Scientist: A tyrosine sits among the lysines of a largely helical site on TolA, a cell envelope integrity protein from Salmonella enterica.

Here is the target: MMMAGLKIFRLMPFFLFLLAGSSSAAGDEANETDIINYTKVLKITIKNTGGSVFNAYKGKSCVLKMHIARDGSLLGFSTESGTPDLCNKLSDVMHNIKKLPAPPSDAIYDKFRDTHLSFTP

And here is the starting antibody Fv: VH: QVQLVQSGAEVKKPGASVKVSCKASGYNFLVSFVNWMRQAPGQGLEWMGWILPGYNFITYADKFQGRVTFTLDTSISTAYMELSRLRSDDTAVYYCARAYLLRDEPHLVDIWGQGTLVTVSS VL: DVVMTQSPLSLPVTLGQPASISCRSSQSVVDSEGDTQLHWYLQKPGQSPQLLIYEVSNRFSGVPDRFSGSGSGTDFTLKISRVEAEDVGVYYCMQTEELPHTFGQGTKLEIK

Backbone model:
Amino acid sequence: MMMAGLKIFRLMPFFLFLLAGSSSAAGDEANETDIINYTKVLKITIKNTGGSVFNAYKGKSCVLKMHIARDGSLLGFSTESGTPDLCNKLSDVMHNIKKLPAPPSDAIYDKFRDTHLSFTP
Amino acid sequence: QVQLVQSGAEVKKPGASVKVSCKASGYNFLVSFVNWMRQAPGQGLEWMGWILPGYNFITYADKFQGRVTFTLDTSISTAYMELSRLRSDDTAVYYCARAYLLRDEPHLVDIWGQGTLVTVSS
Amino acid sequence: DVVMTQSPLSLPVTLGQPASISCRSSQSVVDSEGDTQLHWYLQKPGQSPQLLIYEVSNRFSGVPDRFSGSGSGTDFTLKISRVEAEDVGVYYCMQTEELPHTFGQGTKLEIK
């Protein structure tokens, strides 16, 4: 724990606030763990689709806007800001994606249906 | 307390299929990767792929693409690996293993099942 | 695929003496956060692998402090400061930055 322990707590000790009787009438609010995990799933999918294309851009970033259906279908995307060459490569990779992993719940779908992702290979 | 319990050893003929089960307990099955590995007798470890149960997010290693299928029964926190068109060089111990979610990316494999020996012989 | 090369493949050691195992990756295994995705496992005879060291140098919970990891670039080392009888088994390095995830060939540690 105390050795490199800050890295062990990069996600912070998980403190799941399950509010008893969460009264969100529009569906349950997405919890922090699910948000983190789905973000990782999206990034893994994009990175794997691009493969070695992204190797030259370690340490660079590009903000990607996406529109995702409940079943994971990629409805649209655009690159909004970041390193121009990386954003161009990212756009090429996104054109090869028809379907991303589906949001695991309606709460995650509501959070991610129109989302911005900071992509850092 | 965190535990992965696998189904028992199997003996199969070439051309058959095998389905290995991996029952999880003591942690949130839906949000941790289940990795599948195998180890031929006297050989090293080989990654076959993974599944994130709550997302049904699957990646197969290219070597096994087209022969392996990962499935789930989330009601009993169980993952399955089915390998088809078996050959004698598929003889191995098959492992499921959890990726440790709360510390890092879903790449840190920390808990392994006990292994399932699959023997393929004519 | 990222090739992980271990040496030695067989390591006889006198009880109480140090041991050192090398692992080399065919390419960088540093992730987008700057973390090096190189881990060490011990498979004791008749058992499943168990995690010893993650991300080069971090000891997993319950692992004795006689185990340490180091490395940079593509060269990594696992050290045991004083080998005990319970340390017998096969040691594997594993990278998890690239898919497929890959293991070294294993280093069999034995008491001579």
């Amino acid at each position: 724990m105390m050795m490199a322990g800050l890295k062990i707590f990069r996600l912070m000790p998980f403190f799941l606030f399950l509010l008893a009787g969460s009264s969100s009438a529009a569906g349950d609010e997405a919890n922090e763990t699910d948000i983190i995990n789905y973000t990782k799933v999206l990034k893994i999918t994009i990175k794997n689709t691009g493969g070695s294309v992204f190797n030259a851009y370690k340490g660079k970033s590009c903000v990607l806007k996406m529109h995702i259906a409940r079943d994971g279908s990629l409805l649209g995307f655009s690159t909004e800001s970041g390193t121009p060459d990386l954003c161009n490569k990212l756009s090429d990779v996104m054109h090869n994606i028809k379907k991303l992993p589906a949001p695991p719940s309606d709460a995650i779908y509501d959070k991610f249906r129109d989302t911005h992702l900071s992509f850092t290979p | 307390q965190v535990q992965l319990v696998q189904s028992g050893a199997e003996v199969k003929k070439p051309g058959a299929s095998v389905k290995v089960s991996c029952k999880a307990s003591g942690y949130n099955f839906l949000v941790s990767f289940v990795n599948w590995m195998r180890q031929a007798p006297g050989q090293g470890l080989e990654w076959m792929g993974w599944i994130l149960p709550g997302y049904n997010f699957i990646t197969y290693a290219d070597k096994f693409q087209g022969r392996v299928t990962f499935t789930l029964d989330t009601s009993i926190s169980t993952a399955y690996m089915e390998l088809s068109r078996l050959r004698s060089d598929d003889t191995a111990v098959y492992y499921c293993a959890r990726a440790y979610l709360l510390r890092d990316e879903p790449h840190l494999v920390d808990i392994w099942g006990q292994g399932t020996l699959v023997t393929v012989s004519s | 695929d990222v090739v992980m090369t271990q040496s030695p493949l067989s390591l006889p050691v006198t009880l109480g003496q140090p041991a050192s195992i090398s692992c080399r990756s065919s390419q960088s295994v540093v992730d987008s956060e700057g973390d090096t995705q190189l881990h060490w496992y011990l498979q004791k005879p008749g058992q499943s692998p168990q995690l010893l060291i993650y991300e080069v140098s971090n000891r997993f919970s319950g692992v004795p402090d006689r185990f340490s990891g180091s490395g940079s670039g593509t060269d990594f080392t696992l050290k045991i400061s004083r080998v005990e009888a319970e340390d017998v088994g096969v040691y594997y390095c594993m990278q998890t930055e690239e898919l497929p995830h890959t293991f070294g060939q294993g280093t069999k540690l034995e008491i001579k």

How do they meet?

Colleague: All structures and outcomes here are computed rather than measured, so real binding may differ. Numbering runs sequentially along each chain, and I mark antibody residues as heavy-chain or light-chain. The heavy-chain loops cover that tyrosine, target Tyr38, and its neighbors Asn37, Lys40, Val41 and Ile44. Acidic light-chain residues pair with target Lys7, Arg10, Lys47 and Lys58.

Scientist: What does heavy-chain Phe57Leu do in CDR-H2?

Colleague: Predicted affinity rises sharply, making this design the running best. Phenylalanine rests against target Val41, Ile44 and Pro101, whereas leucine only grazes them and Thr45. The antibody shifts: heavy-chain Phe33 meets target Ile44, heavy-chain Leu102 meets target Thr33, and heavy-chain Leu101 gains a backbone hydrogen bond to target Lys40. Some contacts go, including heavy-chain Asp104's bond to that lysine and light-chain Glu98's salt bridge to target Lys47. The smaller side chain may let neighboring loops settle better.

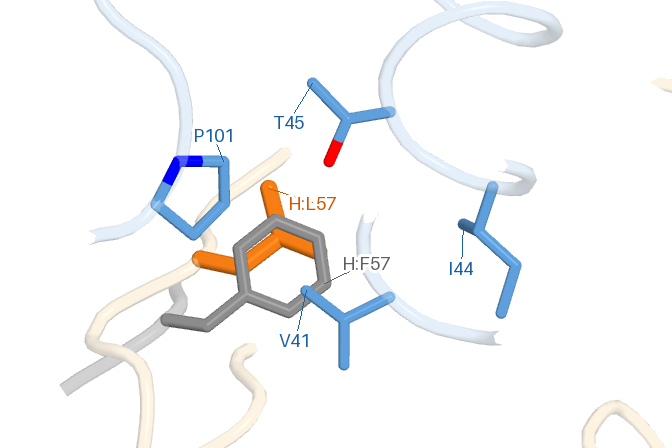
Heavy-chain Phe57Leu beside target Val41, Ile44, Thr45 and Pro101, with the old side chain gray, the new one orange and target residues blue. Only one of the repeated predictions is pictured each time, with dashes for its possible hydrogen bonds; the text counts only contacts that most of the models share.

Scientist: And light-chain Glu33Asp, in CDR-L1?

Colleague: Predicted binding is essentially unchanged, so glutamate stays. It only brushes target Lys7 and Arg10, and the shorter aspartate has no lasting contact in a shifted pose. There is probably little to lose.

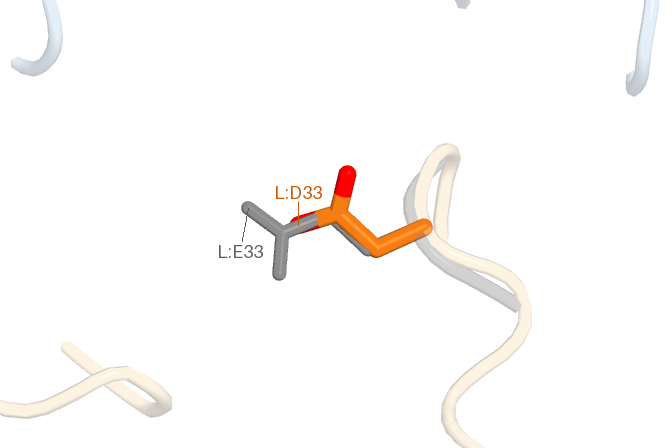
Light-chain Glu33Asp, with the old binder overlaid on the new pose and no target residue near enough to draw.

Scientist: What about light-chain Glu97Arg, in CDR-L3?

Colleague: Predicted affinity falls steeply. Glutamate forms salt bridges with target Lys47 and Lys58, while arginine puts a positive charge beside both. It hydrogen-bonds to the backbone of target Pro121, but the pose moves, breaking light-chain Val30's backbone bond to target Lys58 and light-chain Glu55's salt bridge to target Lys7. Charge repulsion is the likely cause.

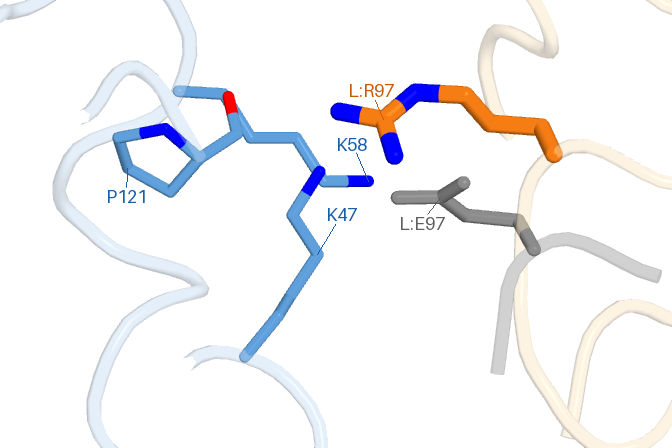
Light-chain Glu97Arg with target Lys47, Lys58 and Pro121.

Scientist: How does heavy-chain Tyr55Leu fare in CDR-H2?

Colleague: It comes out far behind in the prediction. Tyrosine lies against target Tyr38, Val41 and Pro104. The leucine design has no reliable placement, so its contacts cannot be read, but the broad ring may cover this patch in a way leucine cannot.

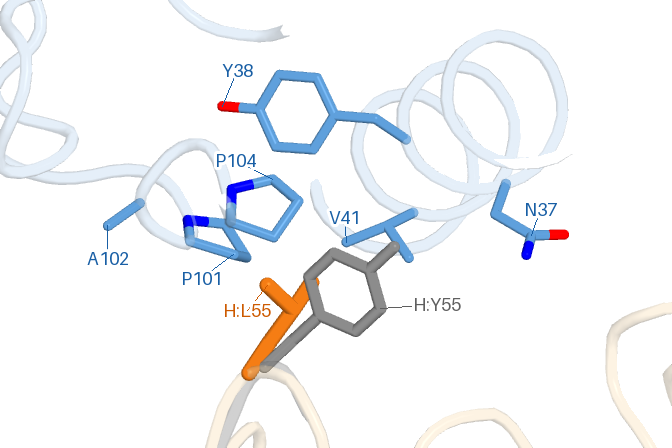
Heavy-chain Tyr55Leu overlaid on the earlier pose, near target Tyr38, Val41, Pro101 and Pro104.

Scientist: What happens with heavy-chain Tyr100Asp, in CDR-H3?

Colleague: Predicted binding is improved, and this becomes the running best. Neither residue holds a consistent target contact. The pose shifts, separating heavy-chain Leu102 from target Thr33 and breaking the salt bridge between light-chain Glu55 and target Lys7. Extra negative charge might suit this lysine-rich site, but the contacts do not explain the gain.

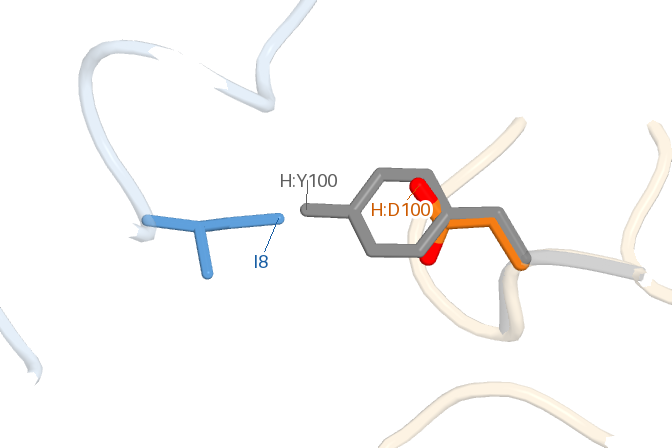
Heavy-chain Tyr100Asp near target Ile8, with the old binder overlaid on the new pose.

Scientist: And heavy-chain Leu102Asn, in the same loop?

Colleague: Predicted affinity is higher, so the change joins the running best. Leucine merely skims target Thr33, Asn37 and Lys40, while asparagine hydrogen-bonds to Asn37. An amide seems a better match for these polar neighbors than a hydrocarbon.

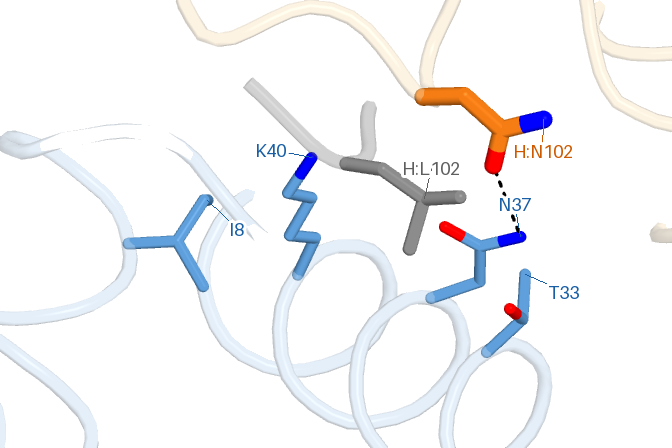
Heavy-chain Leu102Asn among target Ile8, Thr33, Asn37 and Lys40.

Scientist: What does light-chain Glu33Asp do on this background?

Colleague: It comes out about level in the prediction and is not kept. Glutamate now leans on target Lys7, and aspartate gives up that contact, which apparently contributes little.

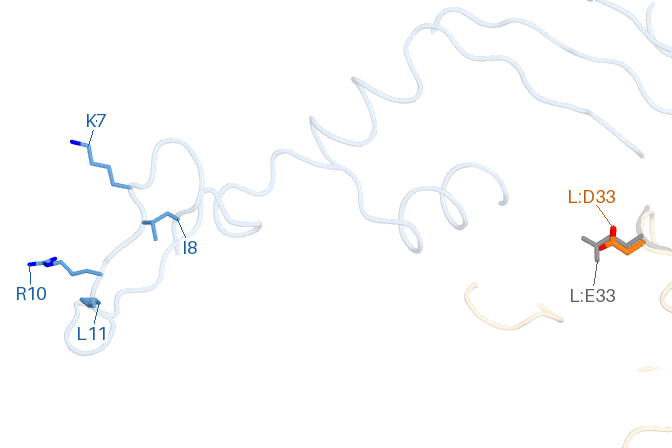
Light-chain Glu33Asp with target Lys7, Ile8, Arg10 and Leu11.

Scientist: How about heavy-chain Tyr55Pro?

Colleague: It is strongly disfavored by the calculation. Tyrosine's contacts with target Tyr38, Val41 and Pro104 give way to proline's with Lys99, Leu100 and Pro101. The antibody moves, gaining heavy-chain contacts with target Asn48, while heavy-chain Leu101 loses its hold on target Asn37 and Lys40. As with leucine, the missing aromatic ring may be responsible, and proline may also constrain the loop.

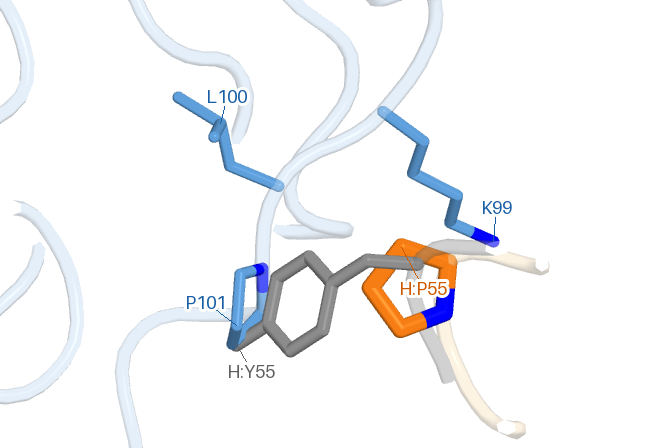
Heavy-chain Tyr55Pro by target Lys99, Leu100 and Pro101, with the old binder overlaid on the new pose.

Scientist: Where does light-chain Glu97Phe land?

Colleague: Its predicted affinity is lower than that of the running best. Phenylalanine keeps a backbone hydrogen bond to target Lys47 and lies against Lys58, but both salt bridges vanish, as does light-chain Glu98's bridge to target Lys58. Together with arginine, this suggests that removing the negative charge hurts and reversing it hurts more.

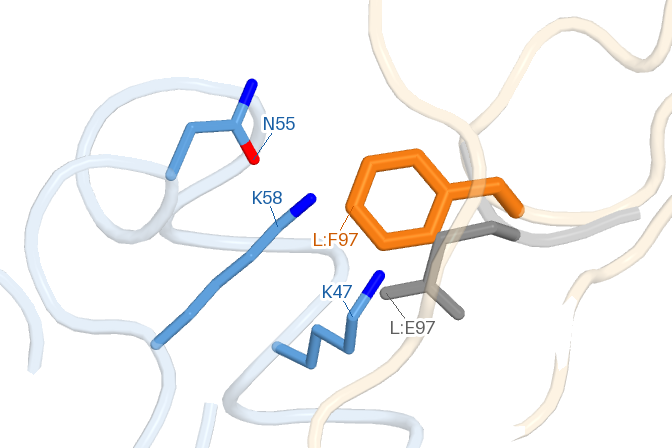
Light-chain Glu97Phe beside target Lys47, Asn55 and Lys58.

Scientist: What follows from heavy-chain Asp104Trp, in CDR-H3?

Colleague: Predicted binding is reduced. Aspartate sits against target Lys7 and makes a backbone hydrogen bond to it, whereas tryptophan finds no stable partner. A small acidic residue probably fits beside that lysine better than a bulky ring.

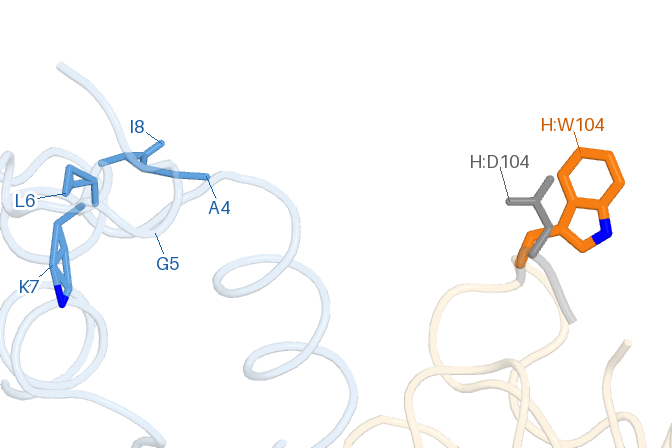
Heavy-chain Asp104Trp with target Ala4 through Ile8.

Scientist: And heavy-chain Leu101Ile, also in CDR-H3?

Colleague: That design comes out behind in the prediction. Isoleucine retains the contact with target Asn37 and the backbone bond to Lys40, but no longer nestles against that lysine. Light-chain Glu33 picks up a contact with target Arg10. Branching nearer the backbone may spoil the fit, even at the same size.

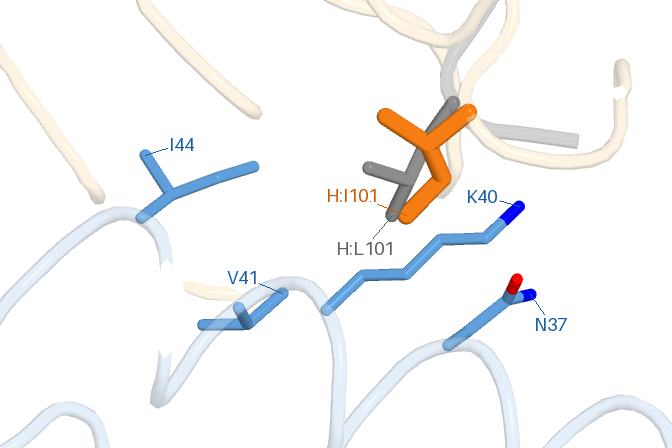
Heavy-chain Leu101Ile with target Asn37, Lys40, Val41 and Ile44.

Scientist: What about heavy-chain Leu101Gln?

Colleague: Predicted affinity falls a long way. The pose is too uncertain to say what replaces leucine's contacts with target Asn37 and Lys40. Lysine has a long hydrocarbon stem, which plausibly suits leucine better than a polar amide.

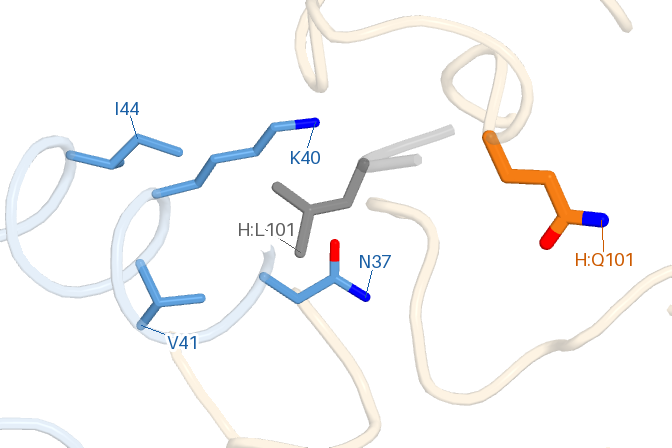
Heavy-chain Leu101Gln overlaid on the earlier pose, with target Asn37, Lys40, Val41 and Ile44.

Scientist: How does light-chain Glu55Gln do in CDR-L2?

Colleague: Predicted affinity holds about steady, and glutamate remains. Its salt bridge to target Lys7 is present again in the running best, while glutamine makes no persistent contact. The bridge may be dispensable because light-chain Asp35 also pairs with that lysine.

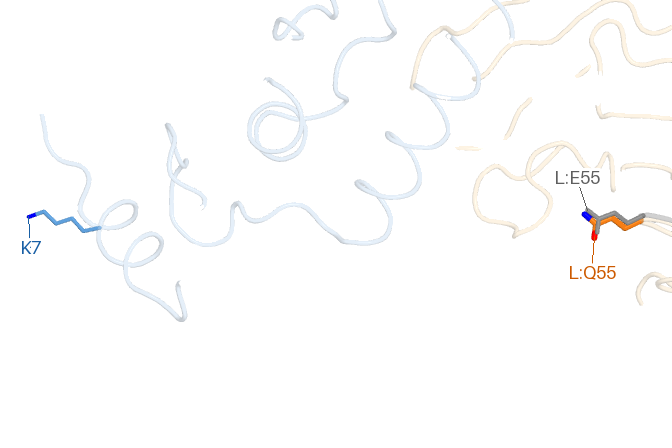
Light-chain Glu55Gln near target Lys7.

Scientist: And light-chain Glu98Asp, in CDR-L3?

Colleague: It is neither favored nor disfavored by the calculation, so the running best stands. Glutamate's salt bridge to target Lys58 dwindles to a glancing touch with the shorter aspartate. Light-chain Glu97 may be that lysine's more important partner.

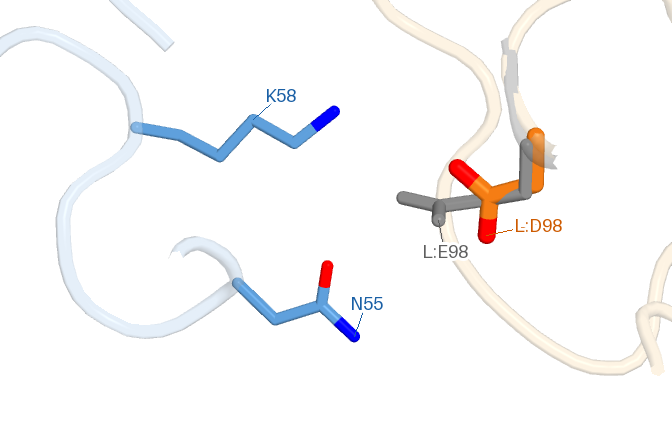
Light-chain Glu98Asp with target Asn55 and Lys58.

Scientist: What does light-chain Glu33Trp do?

Colleague: Predicted binding is about unchanged, and the change is not carried forward. Contact moves from target Lys7 to Arg10 and Leu11, and light-chain Ser32 gains a hydrogen bond to the backbone of target Pro121. With aspartate also neutral in effect, this position looks tolerant.

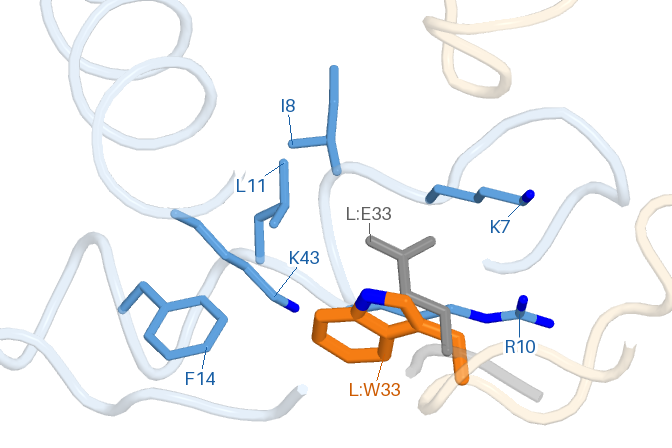
Light-chain Glu33Trp near target Lys7, Arg10, Leu11 and Phe14.

Scientist: Which design is best overall?

Colleague: The one combining heavy-chain Phe57Leu, Tyr100Asp and Leu102Asn. Its predicted affinity is far higher than the starting design's, and its interface is modelled with confidence.

Its sequence is: VH: QVQLVQSGAEVKKPGASVKVSCKASGYNFLVSFVNWMRQAPGQGLEWMGWILPGYNLITYADKFQGRVTFTLDTSISTAYMELSRLRSDDTAVYYCARADLNRDEPHLVDIWGQGTLVTVSS VL: DVVMTQSPLSLPVTLGQPASISCRSSQSVVDSEGDTQLHWYLQKPGQSPQLLIYEVSNRFSGVPDRFSGSGSGTDFTLKISRVEAEDVGVYYCMQTEELPHTFGQGTKLEIK

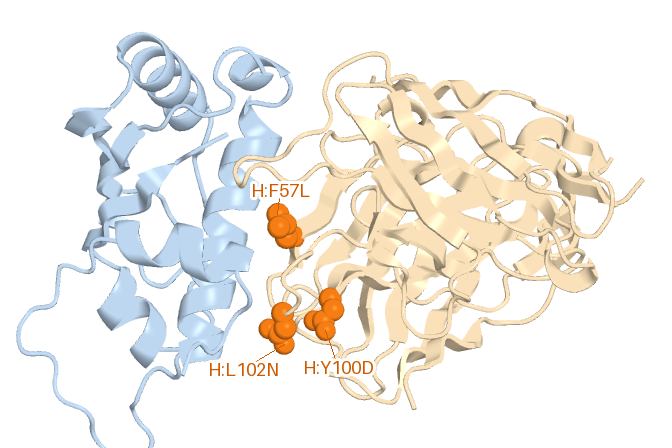
The whole final complex, with the target pale blue, the binder pale orange and side chains that differ from the start as orange spheres.

Scientist: So what does this target want from a binder?

Colleague: The predictions favor an interface carried by aromatic heavy-chain Tyr55 against target Tyr38, Val41 and Pro104, hydrophobic heavy-chain Leu101 against target Asn37 and Lys40, and acidic light-chain Glu97 paired with target Lys47 and Lys58. Around these, they prefer leucine to phenylalanine at heavy-chain 57, a hydrogen-bonding asparagine at heavy-chain 102, and aspartate at heavy-chain 100 and 104. Light-chain 33, 55 and 98 tolerate the changes tried. The predictions argue against removing the aromatic ring at heavy-chain 55, altering branching or adding polarity at heavy-chain 101, adding bulk at heavy-chain 104, and removing or reversing the charge at light-chain 97.